# Tuning an antibody against a Novosphingobium monooxygenase

The target is antibiotic biosynthesis monooxygenase from Novosphingobium sp.

Target sequence: MAEKENWGLLGRMVAKPGKRDELIAALQESSRDVPGKLVYLIQLEQDDPDAFWINEVWADKASYDACLTMPQVGRGMEAIQSLVAGMEHRTETVPLGDFD

Starting antibody Fv, numbered sequentially along each chain: VH: QVQLQESGPGLVEPSGTLSLTCAVSGGSSDPFTIDTWVRQTPGTGLEWIGEIGPFNFKNYNPSLKSRVTISVDKSKNQFSLKLSSVIAADTAAYYCARGGEPNKAFDYWGQGTLVTVSS VL: DIQMTQSPSSLSASVGDRVSITCRASQNIYNYLNWYQQKPGKAPKLLINAASNLQSGVPSRVSGSGSGTDFTLTISSLQSEDFATYYCQQSDNNRSTFGQGTKVEIK

In silico complex, binder last:
């Protein structure tokens, strides 16, 4: 308990032109029912129609690491590769707040 | 079995651009793969240059960031390094390497290629 | 930026000796610490990931321990093929940093 810390991940994702809505829908589908993911916030960039930000809060880093081994997460990542132009500003964070 | 091989000019003039390519063969696709450049000199040991990961996210060594570009050519299964404005201190053995999340441990390495910055 | 302090920089040892190499991180890196062995003229070889997970084909006399800021690579009974240079590598916080290396030489 005392050694357990929430872990966060923030990044800017750029879809291929015209693919942002499809990419977001696929990301939301692949993130359903993932153990330990406490917050999954997608925010659209106002000035770039292909860009958005993802802010995640996890119960701990170990929960995030474990999700990388889930078959549905791997399939989701493969499925969205054709929709993504790139990802920028990937940053691991220490979230402050009360998450449940 | 994944194999990596560096290629490119072994000699670069000062102020020029160091340009290397890493060809990858023998692997299956993994959406969590991280492709990396590392260099080594007898005096400084191993130095991480930077990486390119899923969805082309990139991280660079802060001391090199202003001069480094890493890119990928998926059609050729290759990734590349460009280091601009080279100086004598950039003379090193350059390795490409491959690892993956979550640990970013480098399971696979190329044989390395020596690049000399001539004066 | 996370600094990695590896010690000693070199050591001399005999076959059969127990040797230990340490790495200290300037901040908590949890278990995101990997160990490599490098022989002259060769690329580094991954020995251990996640501080303690031994890679396939690495002899059981090689082990890793620690978490947080202090990590140790131990070779319990040194063999002739273990004379090499060893590096730690941290992979936390969107960048990697290698230790300065430890050369293990025959006495």
């Amino acid at each position: 308990m005392a050694e357990k810390e929430n872990w966060g991940l923030l990044g800017r994702m750029v879809a291929k032109p015209g693919k942002r809505d499809e990419l977001i829908a696929a990301l939301q589908e692949s993130s359903r029912d993932v153990p330990g993911k406490l917050v999954y916030l997608i925010q659209l960039e106002q000035d770039d129609p292909d860009a958005f930000w993802i802010n995640e809060v996890w119960a701990d880093k170990a929960s995030y690491d474990a999700c990388l081994t889930m078959p549905q997460v791997g399939r989701g990542m493969e499925a969205i590769q054709s929709l993504v132009a790139g990802m920028e500003h990937r940053t691991e964070t220490v979230p402050l707040g009360d998450f449940d | 079995q994944v194999q990596l091989q560096e290629s490119g000019p072994g000699l670069v003039e000062p102020s020029g651009t160091l340009s290397l390519t890493c060809a990858v063969s023998g692997g299956s696709s993994d959406p969590f793969t991280i492709d990396t450049w590392v260099r080594q000199t007898p005096g400084t040991g191993l130095e991480w240059i930077g990486e390119i990961g899923p969805f082309n996210f990139k991280n660079y060594n802060p001391s090199l960031k202003s001069r480094v570009t890493i890119s990928v050519d998926k059609s050729k299964n290759q990734f590349s390094l460009k280091l601009s404005s080279v100086i004598a201190a950039d003379t090193a053995a350059y390795y490409c390497a491959r690892g993956g999340e979550p640990n970013k441990a480098f399971d696979y390495w190329g044989q390395g290629t020596l690049v000399t910055v001539s004066s | 930026d996370i600094q990695m302090t590896q010690s000693p920089s070199s050591l001399s040892a005999s076959v059969g000796d127990r040797v230990s190499i340490t790495c200290r991180a300037s901040q908590n890196i949890y278990n995101y610490l990997n160990w490599y062995q490098q022989k002259p003229g060769k690329a580094p070889k991954l020995l251990i990931n996640a501080a303690s997970n031994l890679q396939s084909g690495v002899p059981s006399r090689v082990s890793g321990s620690g978490s947080g800021t202090d990590f140790t690579l131990t070779i319990s009974s040194l063999q002739s093929e273990d004379f090499a240079t060893y590096y730690c590598q941290q992979s936390d916080n969107n960048r990697s940093t290698f230790g300065q290396g430890t050369k293990v030489e025959i006495k």

Every structure and binding outcome here comes from computation rather than experiment.

## Trial 1: What does rearranging charges do?

The swaps are VH K104D with VL Y30R/D92K. VH K104 has no steady contact, VL Y30 hydrogen-bonds to target E5, and VL D92 salt-bridges target K61 while sitting near target E92.

Result: Predicted affinity decreases, and no reliable pose emerges. Placing lysine beside target K61 may hurt, but the swaps cannot be separated.

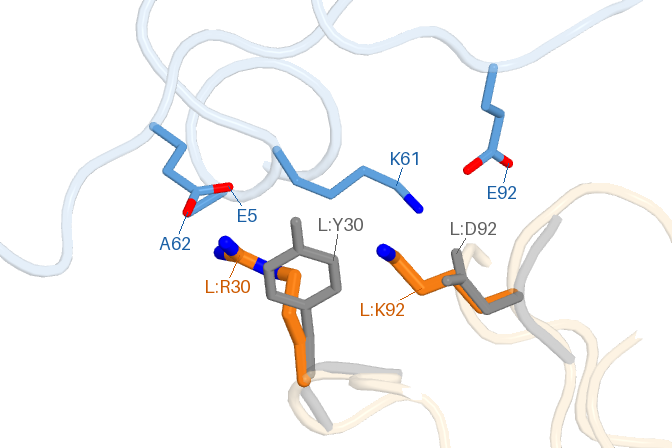
VL Y30R/D92K overlaid on the earlier pose near target E5, K61 and E92, with old side chains gray, new ones orange and target residues blue. Here and below, any dashes link polar atoms that lie close in one sampled model; a bond that most other predictions lack is treated as absent in the text.

## Trial 2: How does valine compare with glutamate at VH 101?

VH E101V replaces a CDR-H3 residue that salt-bridges target R90.

Result: Predicted affinity decreases sharply, leaving the pose uncertain. Valine cannot pair with arginine, so this lone swap suggests the salt bridge is an anchor.

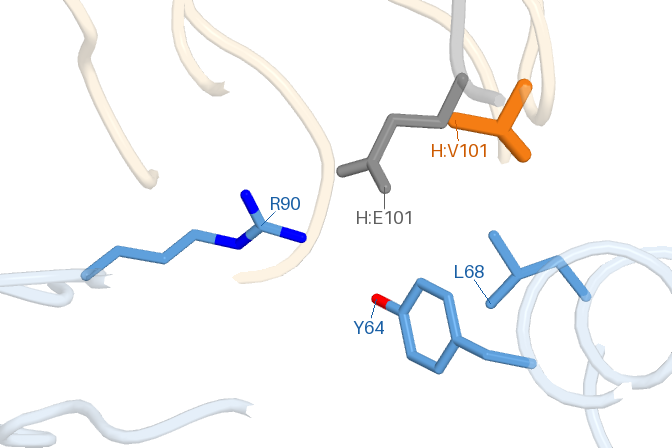
VH E101V with target Y64, L68 and R90.

## Trial 3: What about more positive charge on VL?

VH P31S joins VL Y32R/D92K. VH P31 rests against target M77 and E78. VL Y32 touches target K61 and hydrogen-bonds to target D65, while VL D92 pairs with that same lysine.

Result: There is a large decrease in predicted affinity, with no dependable pose. Repulsion from target K61 and lost proline packing are both plausible causes.

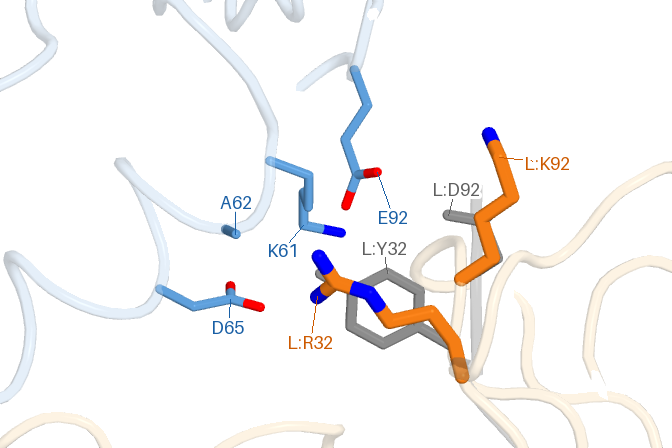
VL Y32R/D92K overlaid on the earlier pose near target K61, D65 and E92.

## Trial 4: How do branched side chains fare?

In VH F55L/P102I, the outgoing phenylalanine fills a largely hydrophobic patch around target M13, M77, I80 and V84, and forms a backbone hydrogen bond with target M87. The proline touches target D65 and L68.

Result: Predicted affinity increases, and this becomes the baseline. VH L55 keeps the core packing and backbone bond, and VH I102 keeps proline's partners. VH K104 gains a salt bridge to target E92, while VL D92 loses its own to target K61. Either swap could be improving the fit.

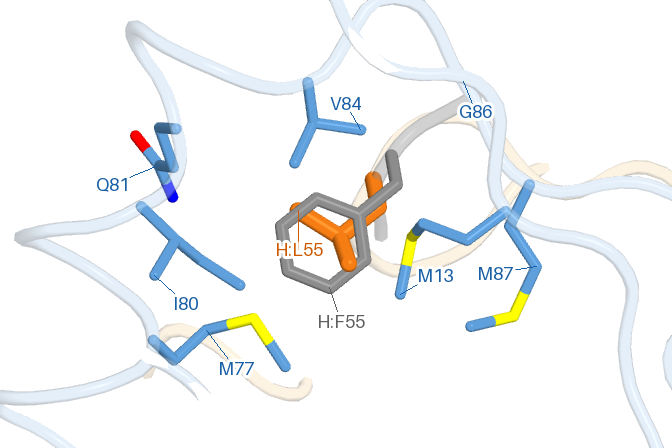
VH F55L among target M13, M77, I80, V84 and M87.

## Trial 5: What happens with related residues on VH and arginine on VL?

This trial combines VH F32Y/E101D with VL Y32R. VH F32 lies against target L68, V73, G74 and M77. VH E101 reaches target Y64, L68 and R90, and VL Y32 contacts target K61 and D65.

Result: Predicted affinity decreases steeply, and the binder cannot be placed confidently. A hydroxyl in a greasy site, a shorter acid or the added charge could each be responsible.

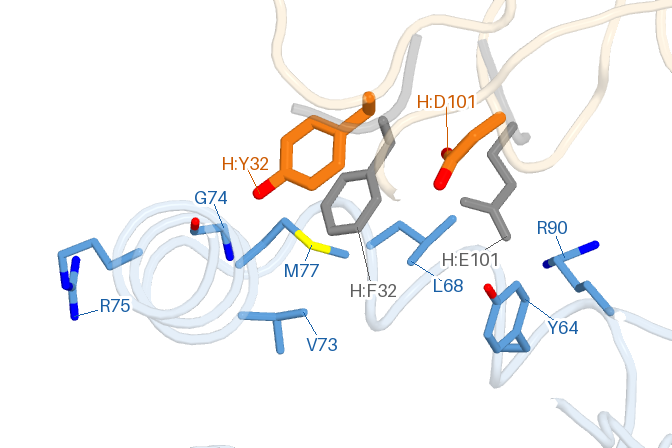
VH F32Y/E101D overlaid on the earlier pose near target L68, V73, M77 and R90.

## Trial 6: What does a polar residue do at VH 102?

VH I102Q replaces an isoleucine lying against target D65 and L68.

Result: Predicted affinity decreases. Glutamine hydrogen-bonds to the backbone of target D65 but loses target L68, apparently a poor exchange in this setting.

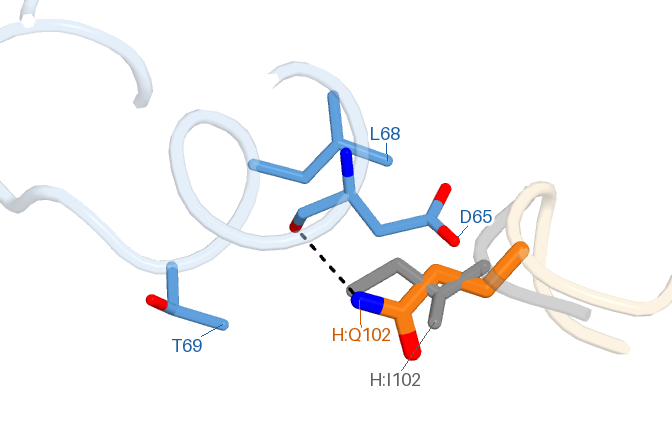
VH I102Q beside target D65, L68 and T69.

## Trial 7: How does another mix of charges behave?

VH K104D accompanies VL Y30R/R95T. VH K104 pairs with target E92 but sits near the like-charged target R90. VL Y30 contacts target A2 and E5, and VL R95 has no steady partner.

Result: Predicted affinity increases, so all three swaps carry forward. VL R30 now salt-bridges target E92, and VL Y32 shifts there from target K61 and D65. VH N56 gains a hydrogen bond to target Q81. VH D104 and VL T95 make no steady contacts, though removing the lysine may relieve repulsion. Two of these swaps also appear in trial 1, so context evidently matters.

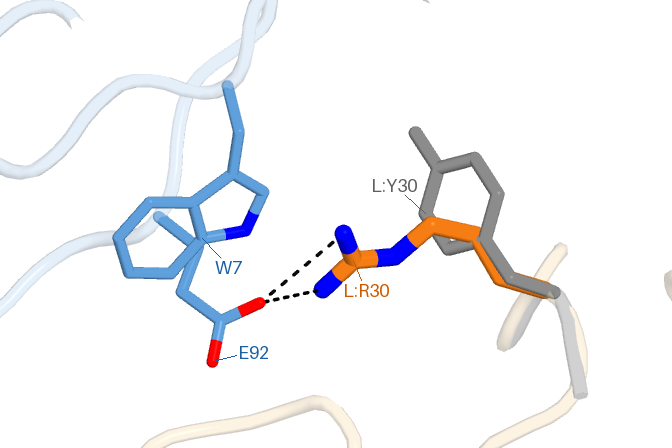
VL Y30R near target W7 and E92, with the old binder overlaid on the new pose.

## Trial 8: What follows from reshaping CDR-H1 and CDR-H2?

The swaps are VH F32L/P54Q/N56W. The phenylalanine contacts target L68, V73 and M77, the proline grazes target M77 and Q81, and the asparagine hydrogen-bonds to target Q81.

Result: Predicted affinity decreases greatly, with no trustworthy pose. Lost aromatic packing, a looser loop or tryptophan's bulk might explain it.

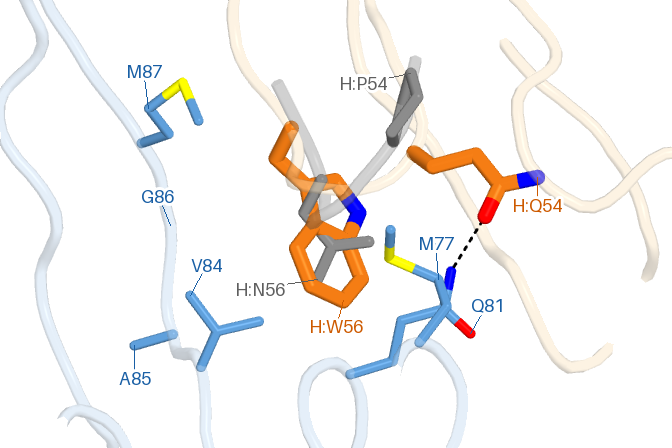
VH P54Q/N56W near target M77, Q81 and A85.

## Trial 9: How do previously seen residues combine?

VH L55F/I102Q is paired with VL D92K. VH L55 occupies the hydrophobic patch, VH I102 touches target D65 and L68, and VL D92 sits near target E92.

Result: The decrease in predicted affinity is large. VH F55 still fills the patch, but VH Q102 misses target L68 and VL K92 finds no steady partner. VL R30 switches from target E92 to E5. These losses may add up.

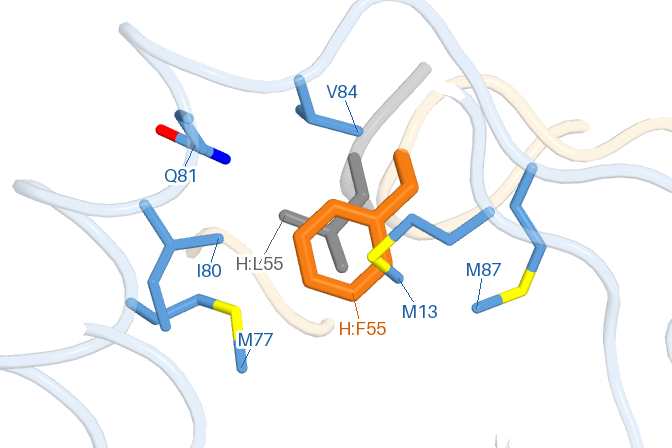
VH L55F among target M13, M77, I80 and M87.

## Trial 10: What do two new rings and an amide do?

This trial makes VH P54F/I102N and VL R30Y. VH P54 brushes target M77 and Q81, VH I102 meets target D65 and L68, and VL R30 pairs with target E92.

Result: Predicted affinity decreases heavily, and the pose is unresolved. Giving up a salt bridge and hydrophobic packing while altering the loop proline may be too much.

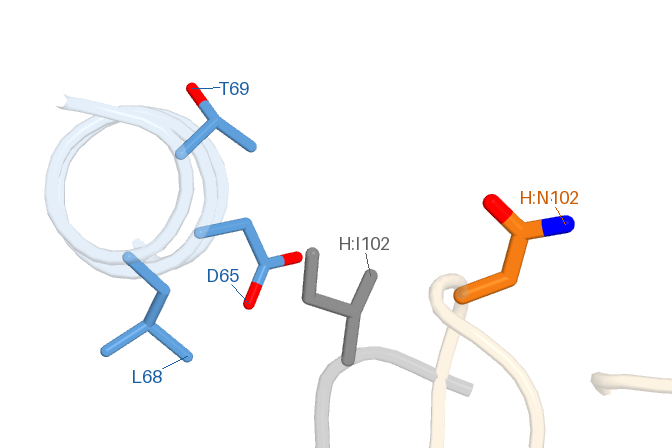
VH I102N overlaid on the earlier pose near target D65, L68 and T69.

## Trial 11: How does the interface respond to more aromatics?

The swaps are VH P54Y/K58F/E101W. The proline only skims target M77 and Q81, and the lysine skims target M87. The glutamate hydrogen-bonds to target Y64 and salt-bridges target R90.

Result: Predicted affinity decreases sharply. VH W101 lies against target L68 and R90 but cannot form the salt bridge. VH Y54 bonds to target Y64, VH F58 adds little, and VL Y32 loses target E92. As in trial 2, losing the acid is a likely cost.

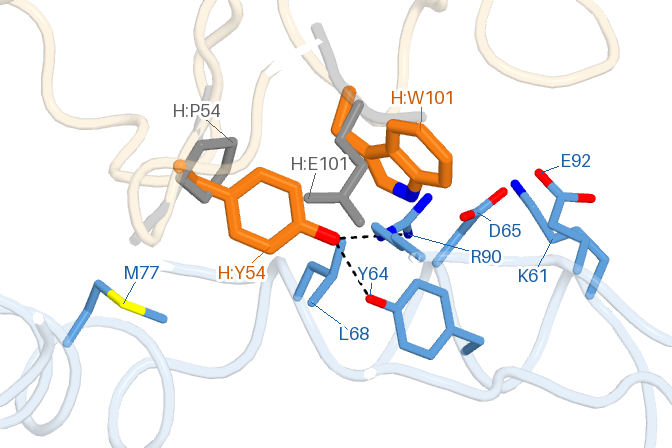
VH P54Y/E101W near target Y64, L68, M77 and R90.

## Trial 12: What do conservative swaps change?

VH F57Y/E101D comes with VL N94Q. VH F57 rests on target M87 and R90, VH E101 engages target Y64, L68 and R90, and VL N94 bonds to the backbone of target R90.

Result: Predicted affinity decreases. VH Y57 keeps its partners, and VL Q94 moves to target H89 and T91. VH D101 retains the salt bridge but loses target Y64 and L68 and sits near the acidic target D65, suggesting that reach matters alongside charge.

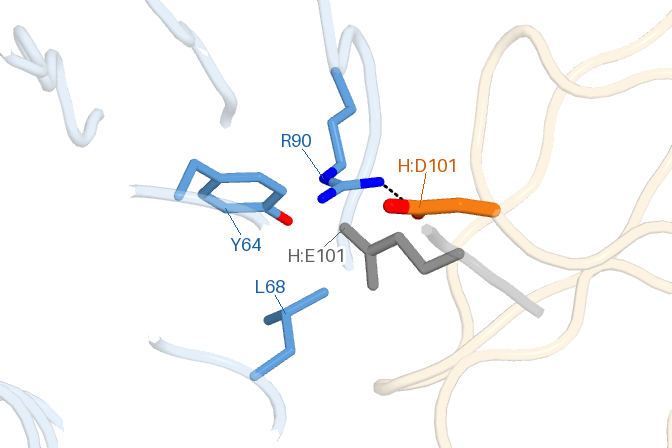
VH E101D with target Y64, L68 and R90.

## Trial 13: What do smaller side chains do?

VH L55A and VL Y32G trim the leucine in the hydrophobic patch and the tyrosine that contacts target E92.

Result: Predicted affinity decreases. VH A55 makes only a backbone bond to target M87, VL G32 has no steady contact, and VL R30 loses its salt bridge. Both trimmed side chains probably contributed useful packing.

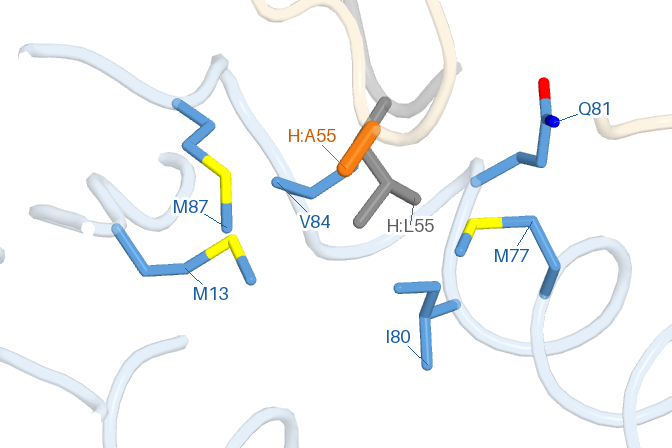
VH L55A among target M13, M77, I80 and V84.

## Trial 14: Does VH 59 matter?

VH N59T changes a CDR-H2 residue with no steady target contact.

Result: Predicted affinity increases, giving a new baseline. Threonine also stays off the target, but VL N94 gains packing and a hydrogen bond with target R90. The effect is presumably indirect.

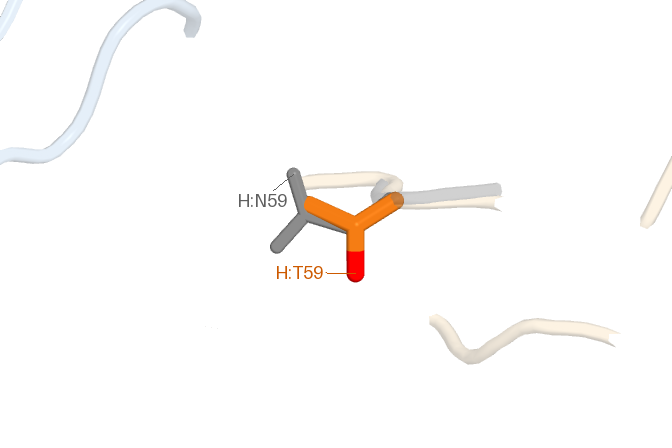
VH N59T, with no target residue close enough to draw.

## Trial 15: What does a side chain do at VH 100?

VH G100L replaces a CDR-H3 glycine that lacks steady target contacts.

Result: Predicted affinity increases, and the swap is kept. The contacts do not explain why: leucine gains none, VH I102 loses target L68, and VL N94 loses its recent gains. Leucine may restrict the loop's flexibility.

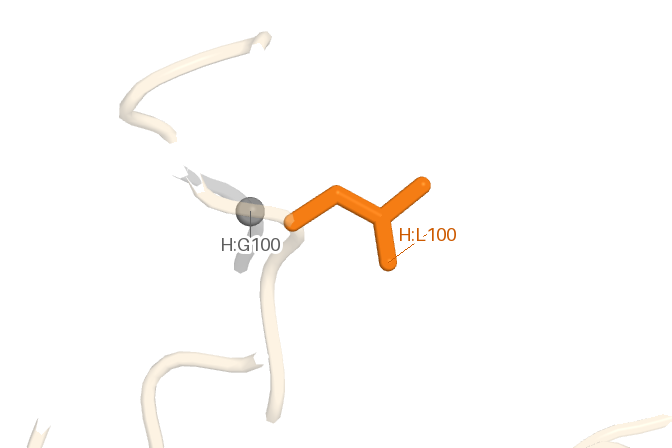
VH G100L, with no target residue close enough to draw.

## Trial 16: How do tyrosine, glutamine and lysine combine?

The swaps are VH L55Y/I102Q and VL R30K. VH L55 sits in the hydrophobic patch, VH I102 touches only target D65, and VL R30 salt-bridges target E92.

Result: Predicted affinity increases, making this the baseline. VH Y55 packs against target M13, M77, I80 and M87 and keeps the backbone bond. VL K30 merely brushes target E92, while framework VH K74 reaches target Q81. Unlike in trials 6 and 9, VH Q102 spans target D65, L68 and T69, which may help, though no swap can be credited individually.

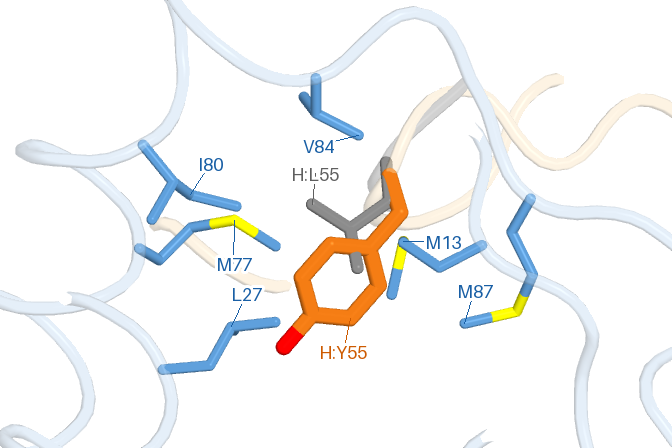
VH L55Y among target M13, L27, M77, I80 and M87.

## Trial 17: What is the hydroxyl at VH 55 worth?

VH Y55F removes only the hydroxyl from the ring lying against target M13, M77, I80 and M87.

Result: Predicted affinity decreases sharply, and no convincing pose remains. The hydroxyl appears important here, yet it has no identified hydrogen bond, and phenylalanine fits this patch in earlier designs. The contacts leave the drop unexplained.

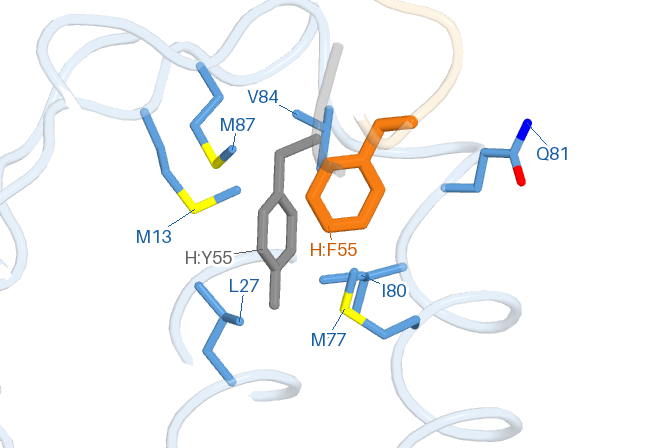
VH Y55F among target M13, L27, M77, I80 and M87.

## The overall best design

The best design comes from trial 16, with a confidently modelled interface and far higher predicted affinity than the start. It carries VH F55Y/N59T/G100L/P102Q/K104D and VL Y30K/R95T.

Final sequence: VH: QVQLQESGPGLVEPSGTLSLTCAVSGGSSDPFTIDTWVRQTPGTGLEWIGEIGPYNFKTYNPSLKSRVTISVDKSKNQFSLKLSSVIAADTAAYYCARGLEQNDAFDYWGQGTLVTVSS VL: DIQMTQSPSSLSASVGDRVSITCRASQNIKNYLNWYQQKPGKAPKLLINAASNLQSGVPSRVSGSGSGTDFTLTISSLQSEDFATYYCQQSDNNTSTFGQGTKVEIK

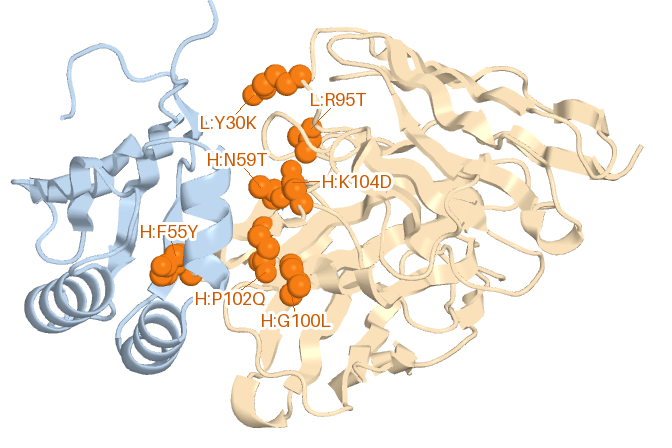
The whole final complex, with the target pale blue, the binder pale orange and side chains that differ from the start as orange spheres.

## What this target wants

The predictions favor a substantial side chain at VH 55, filling the patch around target M13, M77 and I80 while its backbone bonds to target M87. Leucine serves, but the best design has tyrosine and strongly prefers it to phenylalanine. They also favor glutamate at VH 101, long enough to engage target Y64, L68 and R90 together.

Around these anchors, VH P31 and F32 cover the helical surface near target M77, VH F57 rests on target M87 and R90, and VL Y32 meets target E92. VH N56 and VL N94 supply amides that bond to the target backbone. VH 102 appears to suit isoleucine or glutamine, depending on its surroundings. Away from direct contact, VH T59 and L100 each raise predicted affinity.

The clearest things to avoid are valine at VH 101 and removing the hydroxyl from VH Y55. The predictions also disfavor every variant with another replacement for VH E101, alanine at VH 55, lysine at VL 92, or a change at VH 32, VH 54 or VL 32, although those swaps are only tested in combination.